The starting design is a 65-residue helical minibinder set against a Nudix hydrolase domain-containing protein from Enterococcus.

Target sequence: MTRSFPVQLTCMCLIRNQRNEVLIQDRQKKDWPGWTFPGGHVEATESMTEAVIREIKEETGLIIAPKLMGIAEWLNKSDGSRELCGIFLAQVTTEPTVMTEGRLFWLPEKELSQVKLAGTLSDVLPVFYGEKTQYFQDNRP

Starting binder sequence: MRRRRRGAAGDEGYEEAYAQVEQLMAQAPDPSEVMRVVDAVGDEGVMRVAQELIAERKEERRRRQ

Predicted complex (target, then binder):
């Protein structure tokens, strides 16, 4: 009848403060361990923008006005499924009040290229910075 | 700068919502954009604060005529 296949819809946000720092979430016991940006899954009844606002509030207590910069996509090798992630930026002048998904800390933005980020996140940075509109983990033969 | 309310003890959640809504209003000069964000947050306290601050700005503008 119709053509479809499963896709995990997600979002994540690079959040800046007024000190040229970015908010890092240190995920210890989750499926993506290591340093990442806050985010999560998009639910069936919301847009990606609404999802990132909700997820950031839940995970950090911060209220953001996010800007969509592009998308990132990954293929899950174990079952061939795909993840499609909305890539967002935001700026805040307040501090996180909760840390539901792991330790949160501010990292000087100039150090982002020098630290080990979770998964392939370092390769997604050009989308966060508006240098590209898409990242795709292309491991096809 | 947070000093609007007397923030008596036990009003800490209100003061934090106030600070964050002020931040939103400084970033988004359009009140409808502020309300879109606040709706997505889904917190009644935040909604109430946003409505109050938007109304205060409208009243301040009206008084200046």
């Amino acid at each position: 009848m119709t053509r479809s296949f499963p896709v995990q819809l997600t979002c994540m946000c690079l959040i800046r403060n007024q000190r040229n720092e970015v908010l890092i979430q240190d995920r210890q016991k989750k499926d993506w361990p290591g340093w990442t940006f806050p985010g999560g899954h998009v639910e069936a009844t919301e847009s990606m923008t609404e999802a990132v606002i909700r997820e950031i509030k839940e995970e950090t207590g911060l209220i953001i006005a996010p800007k969509l910069m592009g998308i990132a996509e990954w293929l899950n090798k174990s079952d061939g499924s795909r993840e499609l992630c909305g890539i967002f930026l935001a700026q805040v002048t307040t501090e996180p009040t909760v840390m539901t998904e792991g330790r949160l800390f501010w990292l000087p933005e100039k150090e982002l290229s020098q630290v080990k980020l979770a998964g392939t996140l370092s390769d997604v940075l050009p989308v966060f910075y508006g240098e590209k509109t898409q990242y795709f983990q292309d491991n096809r033969p | 700068m947070r000093r609007r309310r007397r923030g008596a003890a036990g009003d800490e959640g209100y003061e934090e919502a106030y600070a964050q809504v002020e931040q939103l209003m400084a970033q988004a000069p359009d009140p409808s954009e502020v309300m879109r964000v606040v709706d997505a947050v889904g917190d009644e306290g935040v909604m109430r604060v946003a409505q109050e601050l938007i109304a205060e700005r409208k009243e301040e503008r009206r008084r200046r005529q």

The binder's first helix lies along target residues 61–65 and 91–97, hydrogen bonding to their backbone through Q20, Q23 and Q27. Its second meets the target helix bearing E50, I53 and K57, and all three binder helices touch target I63. Every structure and effect described here is computed, not measured.

## Variant 1: V37Y

Binder V37, in helix 2, rests against target I53. Should we expect V37Y to leave binding intact, or change it?

Result: Predicted binding becomes far worse. No reliable bound arrangement emerges, perhaps because tyrosine is too large here.

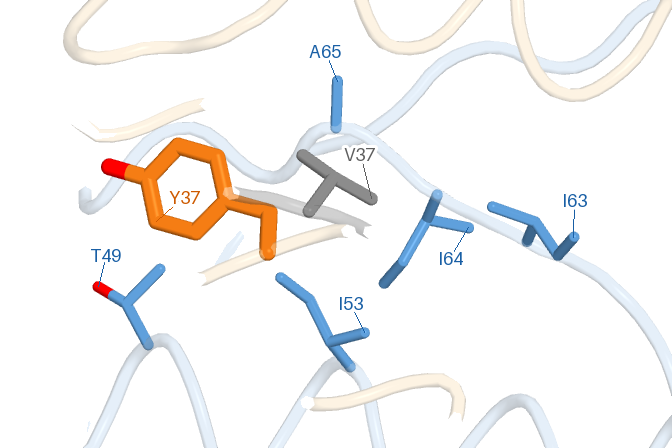
V37Y near target I53 and A65, with the old side chain gray, the new one orange and target residues blue. The close-ups each come from a single predicted structure, whose polar contacts are dashed; only those that persist from model to model count as bonds in the text.

## Variant 2: V46Y

Binder V46, in helix 3, touches target I63. Does the V46Y variant lose predicted affinity?

Result: Yes, a great deal. The binder's placement becomes uncertain, suggesting that the ring cannot fit where valine does.

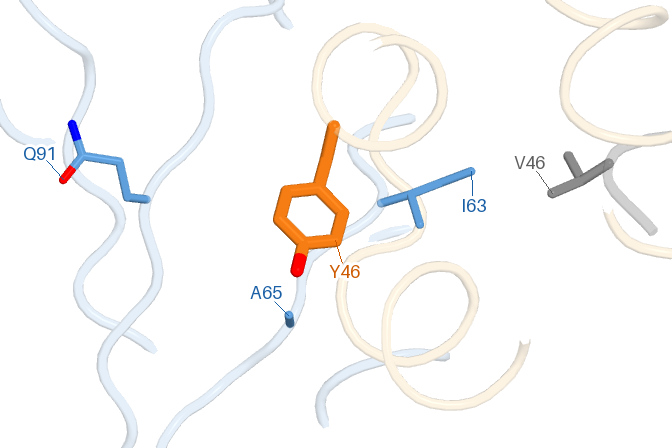
V46Y, laid onto the earlier design's pose, with target I63, A65 and Q91.

## Variant 3: A40E

Binder A40, in helix 2, sits against target E50 and I53. Is A40E good or bad for predicted binding?

Result: Very bad. No convincing complex forms. Glutamate's length and likely repulsion from target E50 could both contribute.

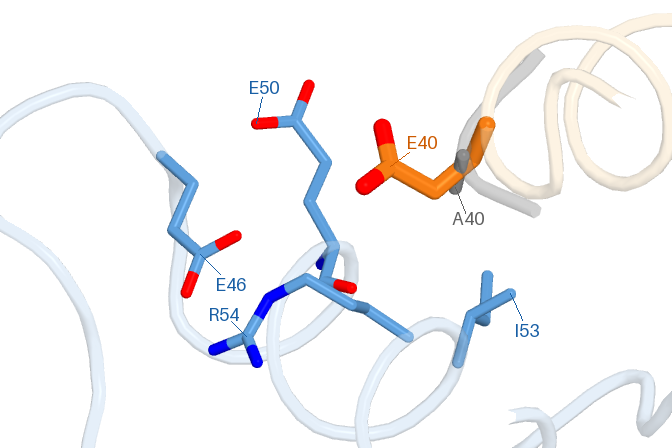
A40E beside target E50, I53 and R54.

## Variant 4: A40V/D43N

Binder A40 contacts target E50 and I53, while the binder's loop residue D43 grazes target K57. How does A40V/D43N affect affinity?

Result: Predicted affinity decreases. V40 additionally reaches target R54, but N43 has no lasting contact. Binder L24 and Q27 gain packing against target I64 and Q91 respectively, while Q20 loses its hydrogen bond to target T94. Neither change can be blamed separately.

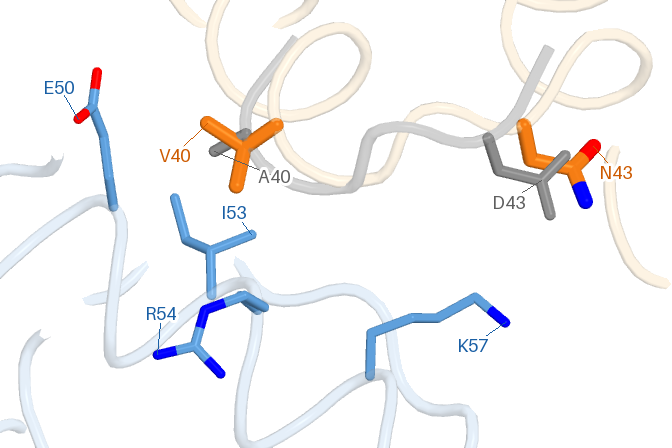
A40V/D43N with target E50, I53, R54 and K57.

## Variant 5: E16S

Binder E16, in helix 1, leans on target T97. Is the E16S variant worse at binding than the running best?

Result: No, it is predicted to be about equivalent and is not kept. Serine only brushes target T97, so that packing seems dispensable.

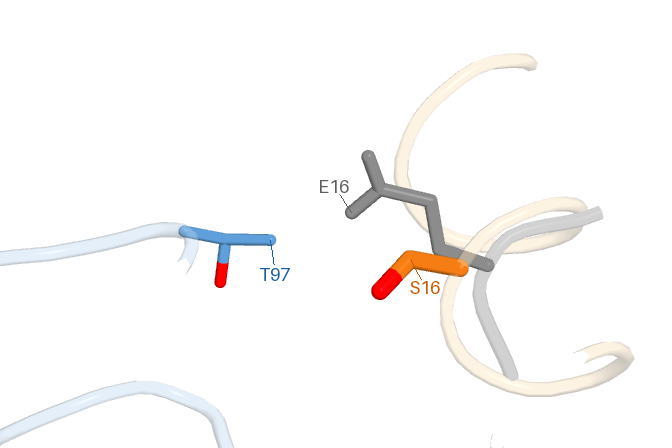
E16S beside target T97.

## Variant 6: Q23I/A40L

Binder Q23, in helix 1, touches target V92 and hydrogen bonds to the backbone of target I63, T93 and T94, plus the T93 side chain. Binder A40 meets target E50 and I53. Should Q23I/A40L leave binding intact, or change it?

Result: Modelled binding worsens sharply, with no dependable placement. Isoleucine cannot replace glutamine's hydrogen bonds, though crowding by leucine could also be responsible.

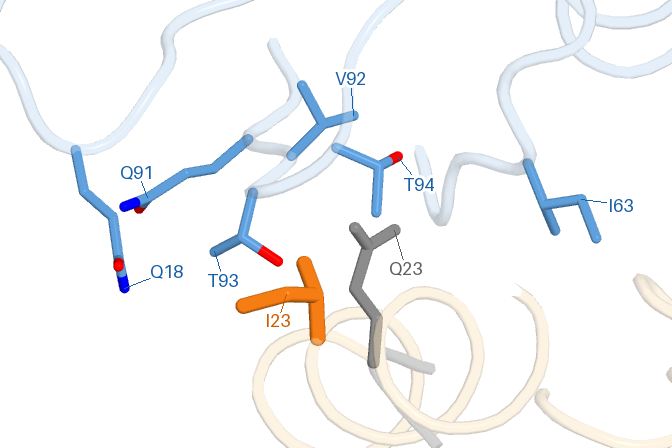
Q23I among target I63, V92, T93 and T94.

## Variant 7: V37I

Binder V37 makes a nonpolar contact with target I53. Does the V37I variant lose affinity?

Result: No, it gains predicted affinity and becomes the running best. Isoleucine retains target I53 and also reaches target A65, probably filling a small hydrophobic gap with its extra carbon.

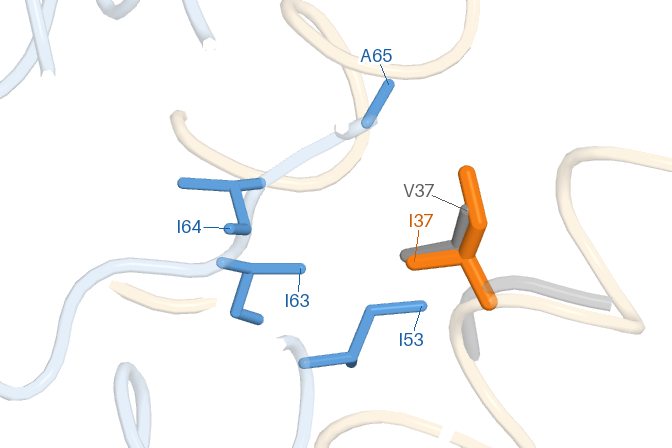
V37I with target I53, I63 and A65.

## Variant 8: V46F

Binder V46 lies against target I63. Good or bad for predicted binding: V46F?

Result: Very bad. Phenylalanine touches target K57 and I63, but binder Q20 loses its hydrogen bond to target T94. Since tyrosine also fares poorly, ring bulk is a likelier problem than a hydroxyl group.

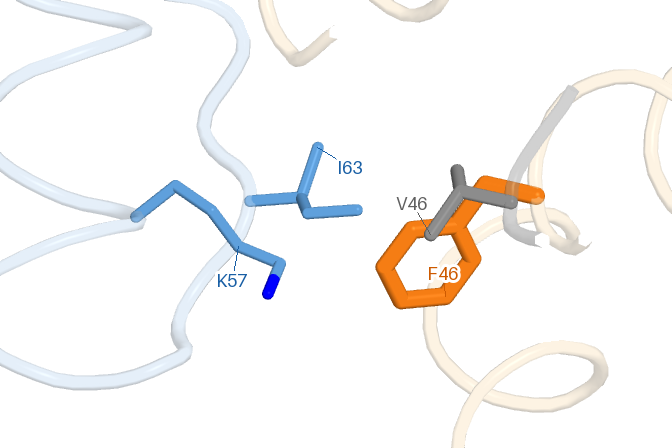
V46F beside target K57 and I63.

## Variant 9: Q20A/A40V

Binder Q20, in helix 1, contacts target L62, I63 and T94, hydrogen bonding to T94 and the target backbone at G61 and I63. Binder A40 touches target E50 and I53. What does Q20A/A40V do to affinity?

Result: Computed affinity increases, and both changes are carried forward. A20 keeps only its packing against target I63, V40 adds target R54, and binder Q23 settles against target T93. Better packing may outweigh the lost hydrogen bonds, but neither change's share is isolated.

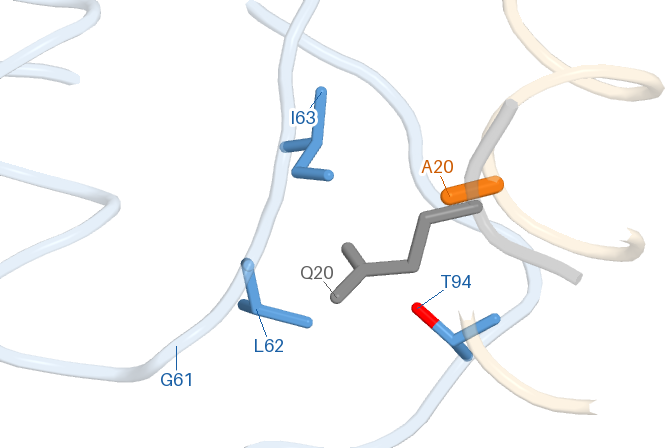
Q20A with target G61, L62, I63 and T94.

## Variant 10: A19T/Q23L

In helix 1, binder A19 skims target T93 and T94, while Q23 hydrogen bonds to target I63 and T93 and lies against V92 and T93. Is A19T/Q23L worse at binding than the running best?

Result: Yes, it is predicted to be far worse, with no clear docking position. Both variants that make residue 23 nonpolar fare badly, suggesting its hydrogen bonds matter, although each carries a second change.

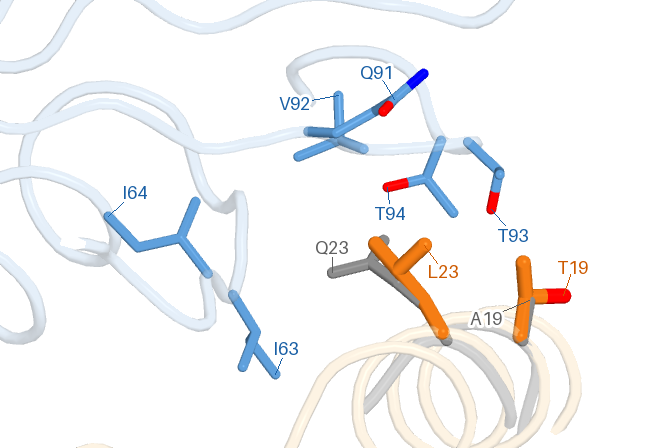
A19T/Q23L near target I63, V92, T93 and T94.

## Variant 11: I37W

Binder I37 spans target I53 and A65. Should we expect I37W to preserve binding, or alter it?

Result: Predicted binding deteriorates greatly, and the complex becomes uncertain. Like tyrosine, tryptophan probably overfills the space.

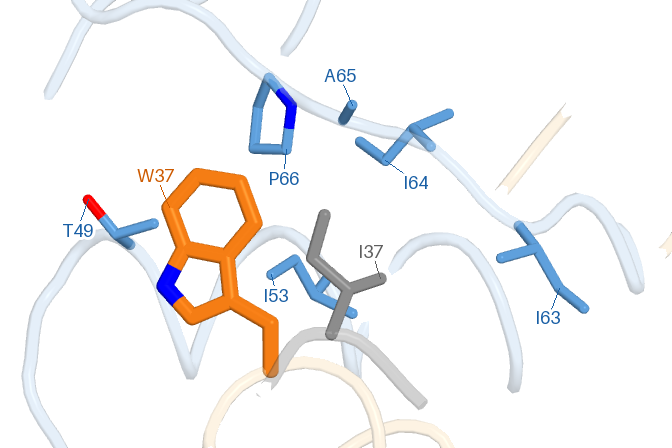
I37W among target I53, I63, A65 and P66.

## Variant 12: A20Q/L24A

In helix 1, binder A20 touches target I63, and L24 covers target I63 and A65. Does the A20Q/L24A variant lose affinity?

Result: Yes, predicted affinity falls. Q20 recovers its hydrogen bonds, and binder Q23 shifts its packing from target T93 to T94, bonding there too. However, A24 scarcely reaches target A65, and binder Q27 loses its bond to the target Q91 backbone. The added polar contacts apparently cannot offset these losses.

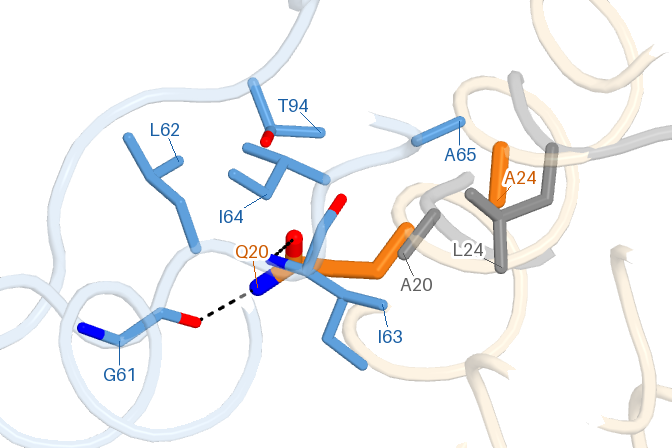
A20Q/L24A with target G61, I63, A65 and T94.

## Variant 13: E16N

Binder E16 now only grazes target T97. Is E16N good or bad for predicted binding?

Result: Good, and it joins the running best. Asparagine lightly brushes target T94 and T97, contacts too faint to explain the gain.

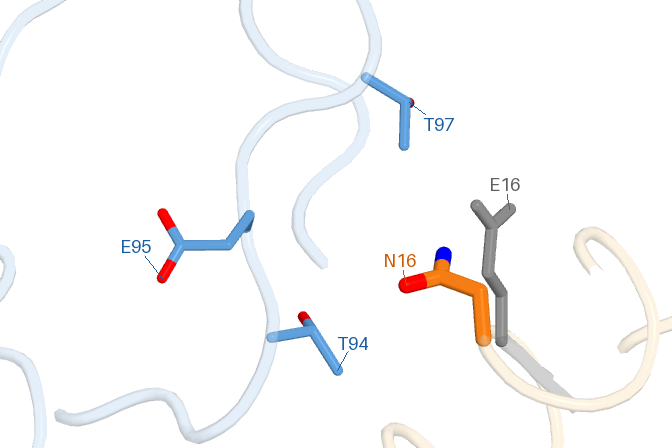
E16N near target T94, E95 and T97.

## Variant 14: R36H

Binder R36, in helix 2, has no consistent target contact. What effect does R36H have on affinity?

Result: None is discernible in the prediction, so R36 stays. Histidine touches and hydrogen bonds to target E50, showing that an added contact need not bring a gain.

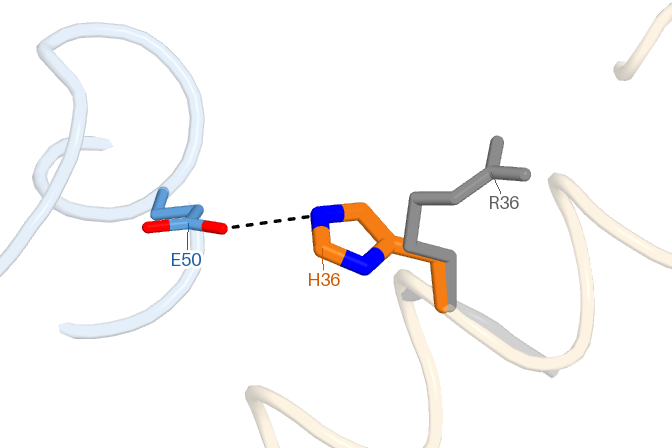
R36H beside target E50.

## Variant 15: V41D

Binder V41, in helix 2, nestles against target K57 and I63. Does V41D bind less well than the running best?

Result: Yes, predicted binding is far weaker, and the binder finds no reliable position. Burying a charge beside target I63 probably costs more than attraction to the lysine could repay.

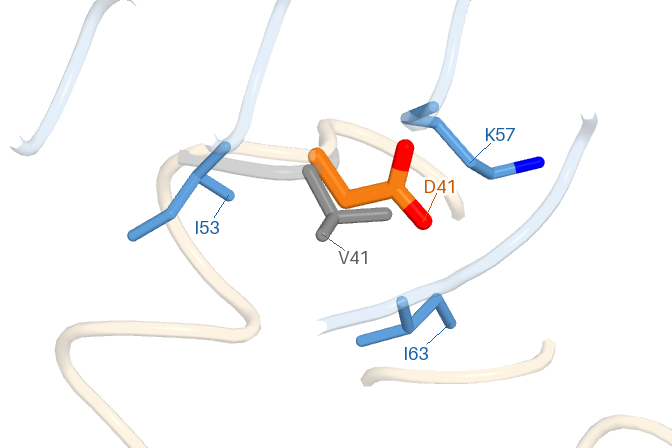
V41D, laid onto the earlier design's pose, with target I53, K57 and I63.

## Variant 16: L24A

Binder L24 rests on target I63 and A65. Should L24A alone leave binding intact, or change it?

Result: Computed binding becomes much worse. Alanine hardly meets target A65, and binder Q23 loses its bond to the target I63 backbone. Leucine likely supplies hydrophobic packing while helping to position that glutamine.

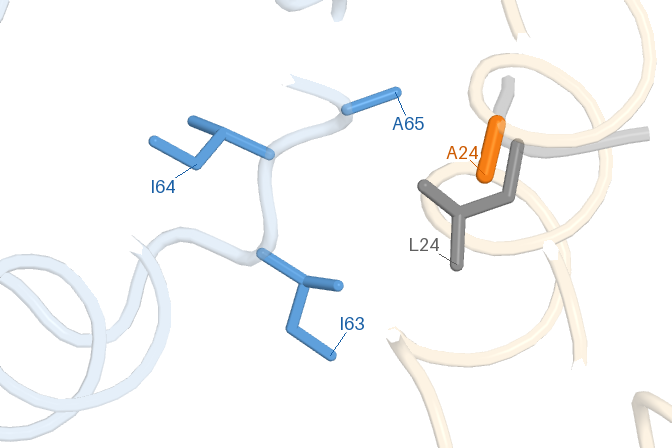
L24A with target I63, I64 and A65.

## Variant 17: D39R

Binder D39, in helix 2, makes no sustained contact with the target. Does the D39R variant lose affinity?

Result: No, predicted affinity is roughly preserved, and the running best stands. Arginine also makes no lasting contact, which may explain why reversing the charge matters little.

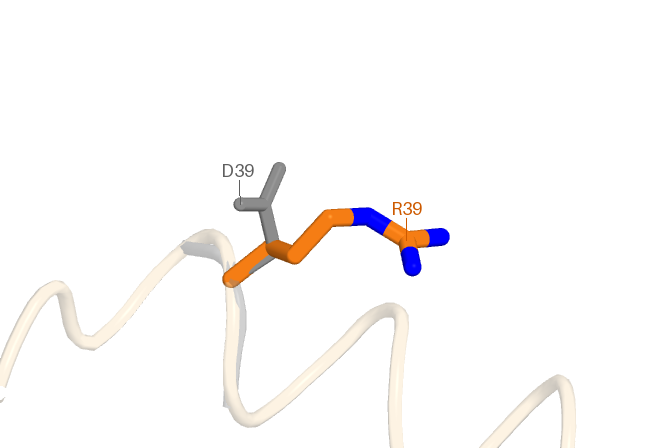
D39R, with no target residue close enough to draw.

## Variant 18: I37Q

Binder I37 contacts target I53 and A65. Good or bad for predicted binding: I37Q?

Result: Very bad. No trustworthy complex emerges, plausibly because a polar amide suits this hydrophobic patch poorly.

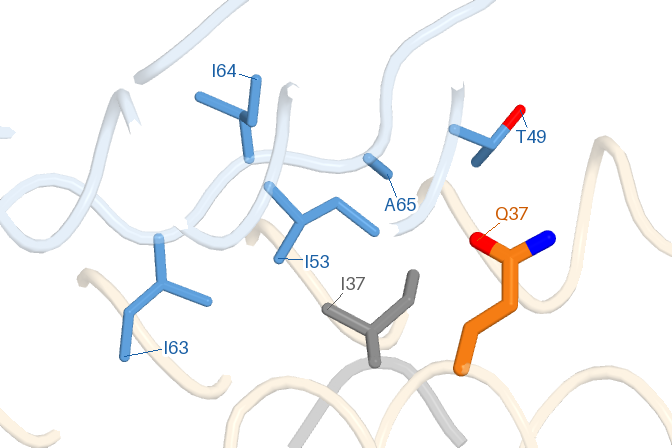
I37Q near target I53, I63 and A65.

## The overall best design

The best design carries E16N/Q20A/V37I/A40V. It is predicted to bind far better than the start, with a confidently modelled interface.

Final binder sequence: MRRRRRGAAGDEGYENAYAAVEQLMAQAPDPSEVMRIVDVVGDEGVMRVAQELIAERKEERRRRQ

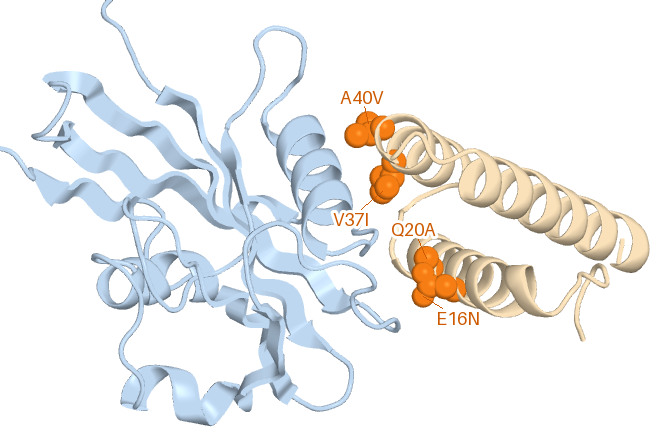
The final complex, with the target pale blue, the binder pale orange and side chains that differ from the start as orange spheres.

## What this target wants

The predictions favor closely fitted aliphatic side chains around target I53, I63 and A65: leucine at binder position 24, isoleucine at 37, and valine at 41 and 46. Alanine at 20 and valine at 40 are favored as a pair.

Polar contacts border this patch. Binder Q23 hydrogen bonds to the target backbone at I63 and T93, Q27 does so at target Q91, and binder D43 forms a salt bridge with target K57, though none is tested alone. Asparagine is favored at binder position 16 for unclear reasons, while 36 and 39 tolerate the changes tried.

In the binder, the predictions argue against aromatic rings at 37 or 46, glutamine at 37, acidic residues at 40 or 41, shrinking L24 and, less certainly, making Q23 nonpolar.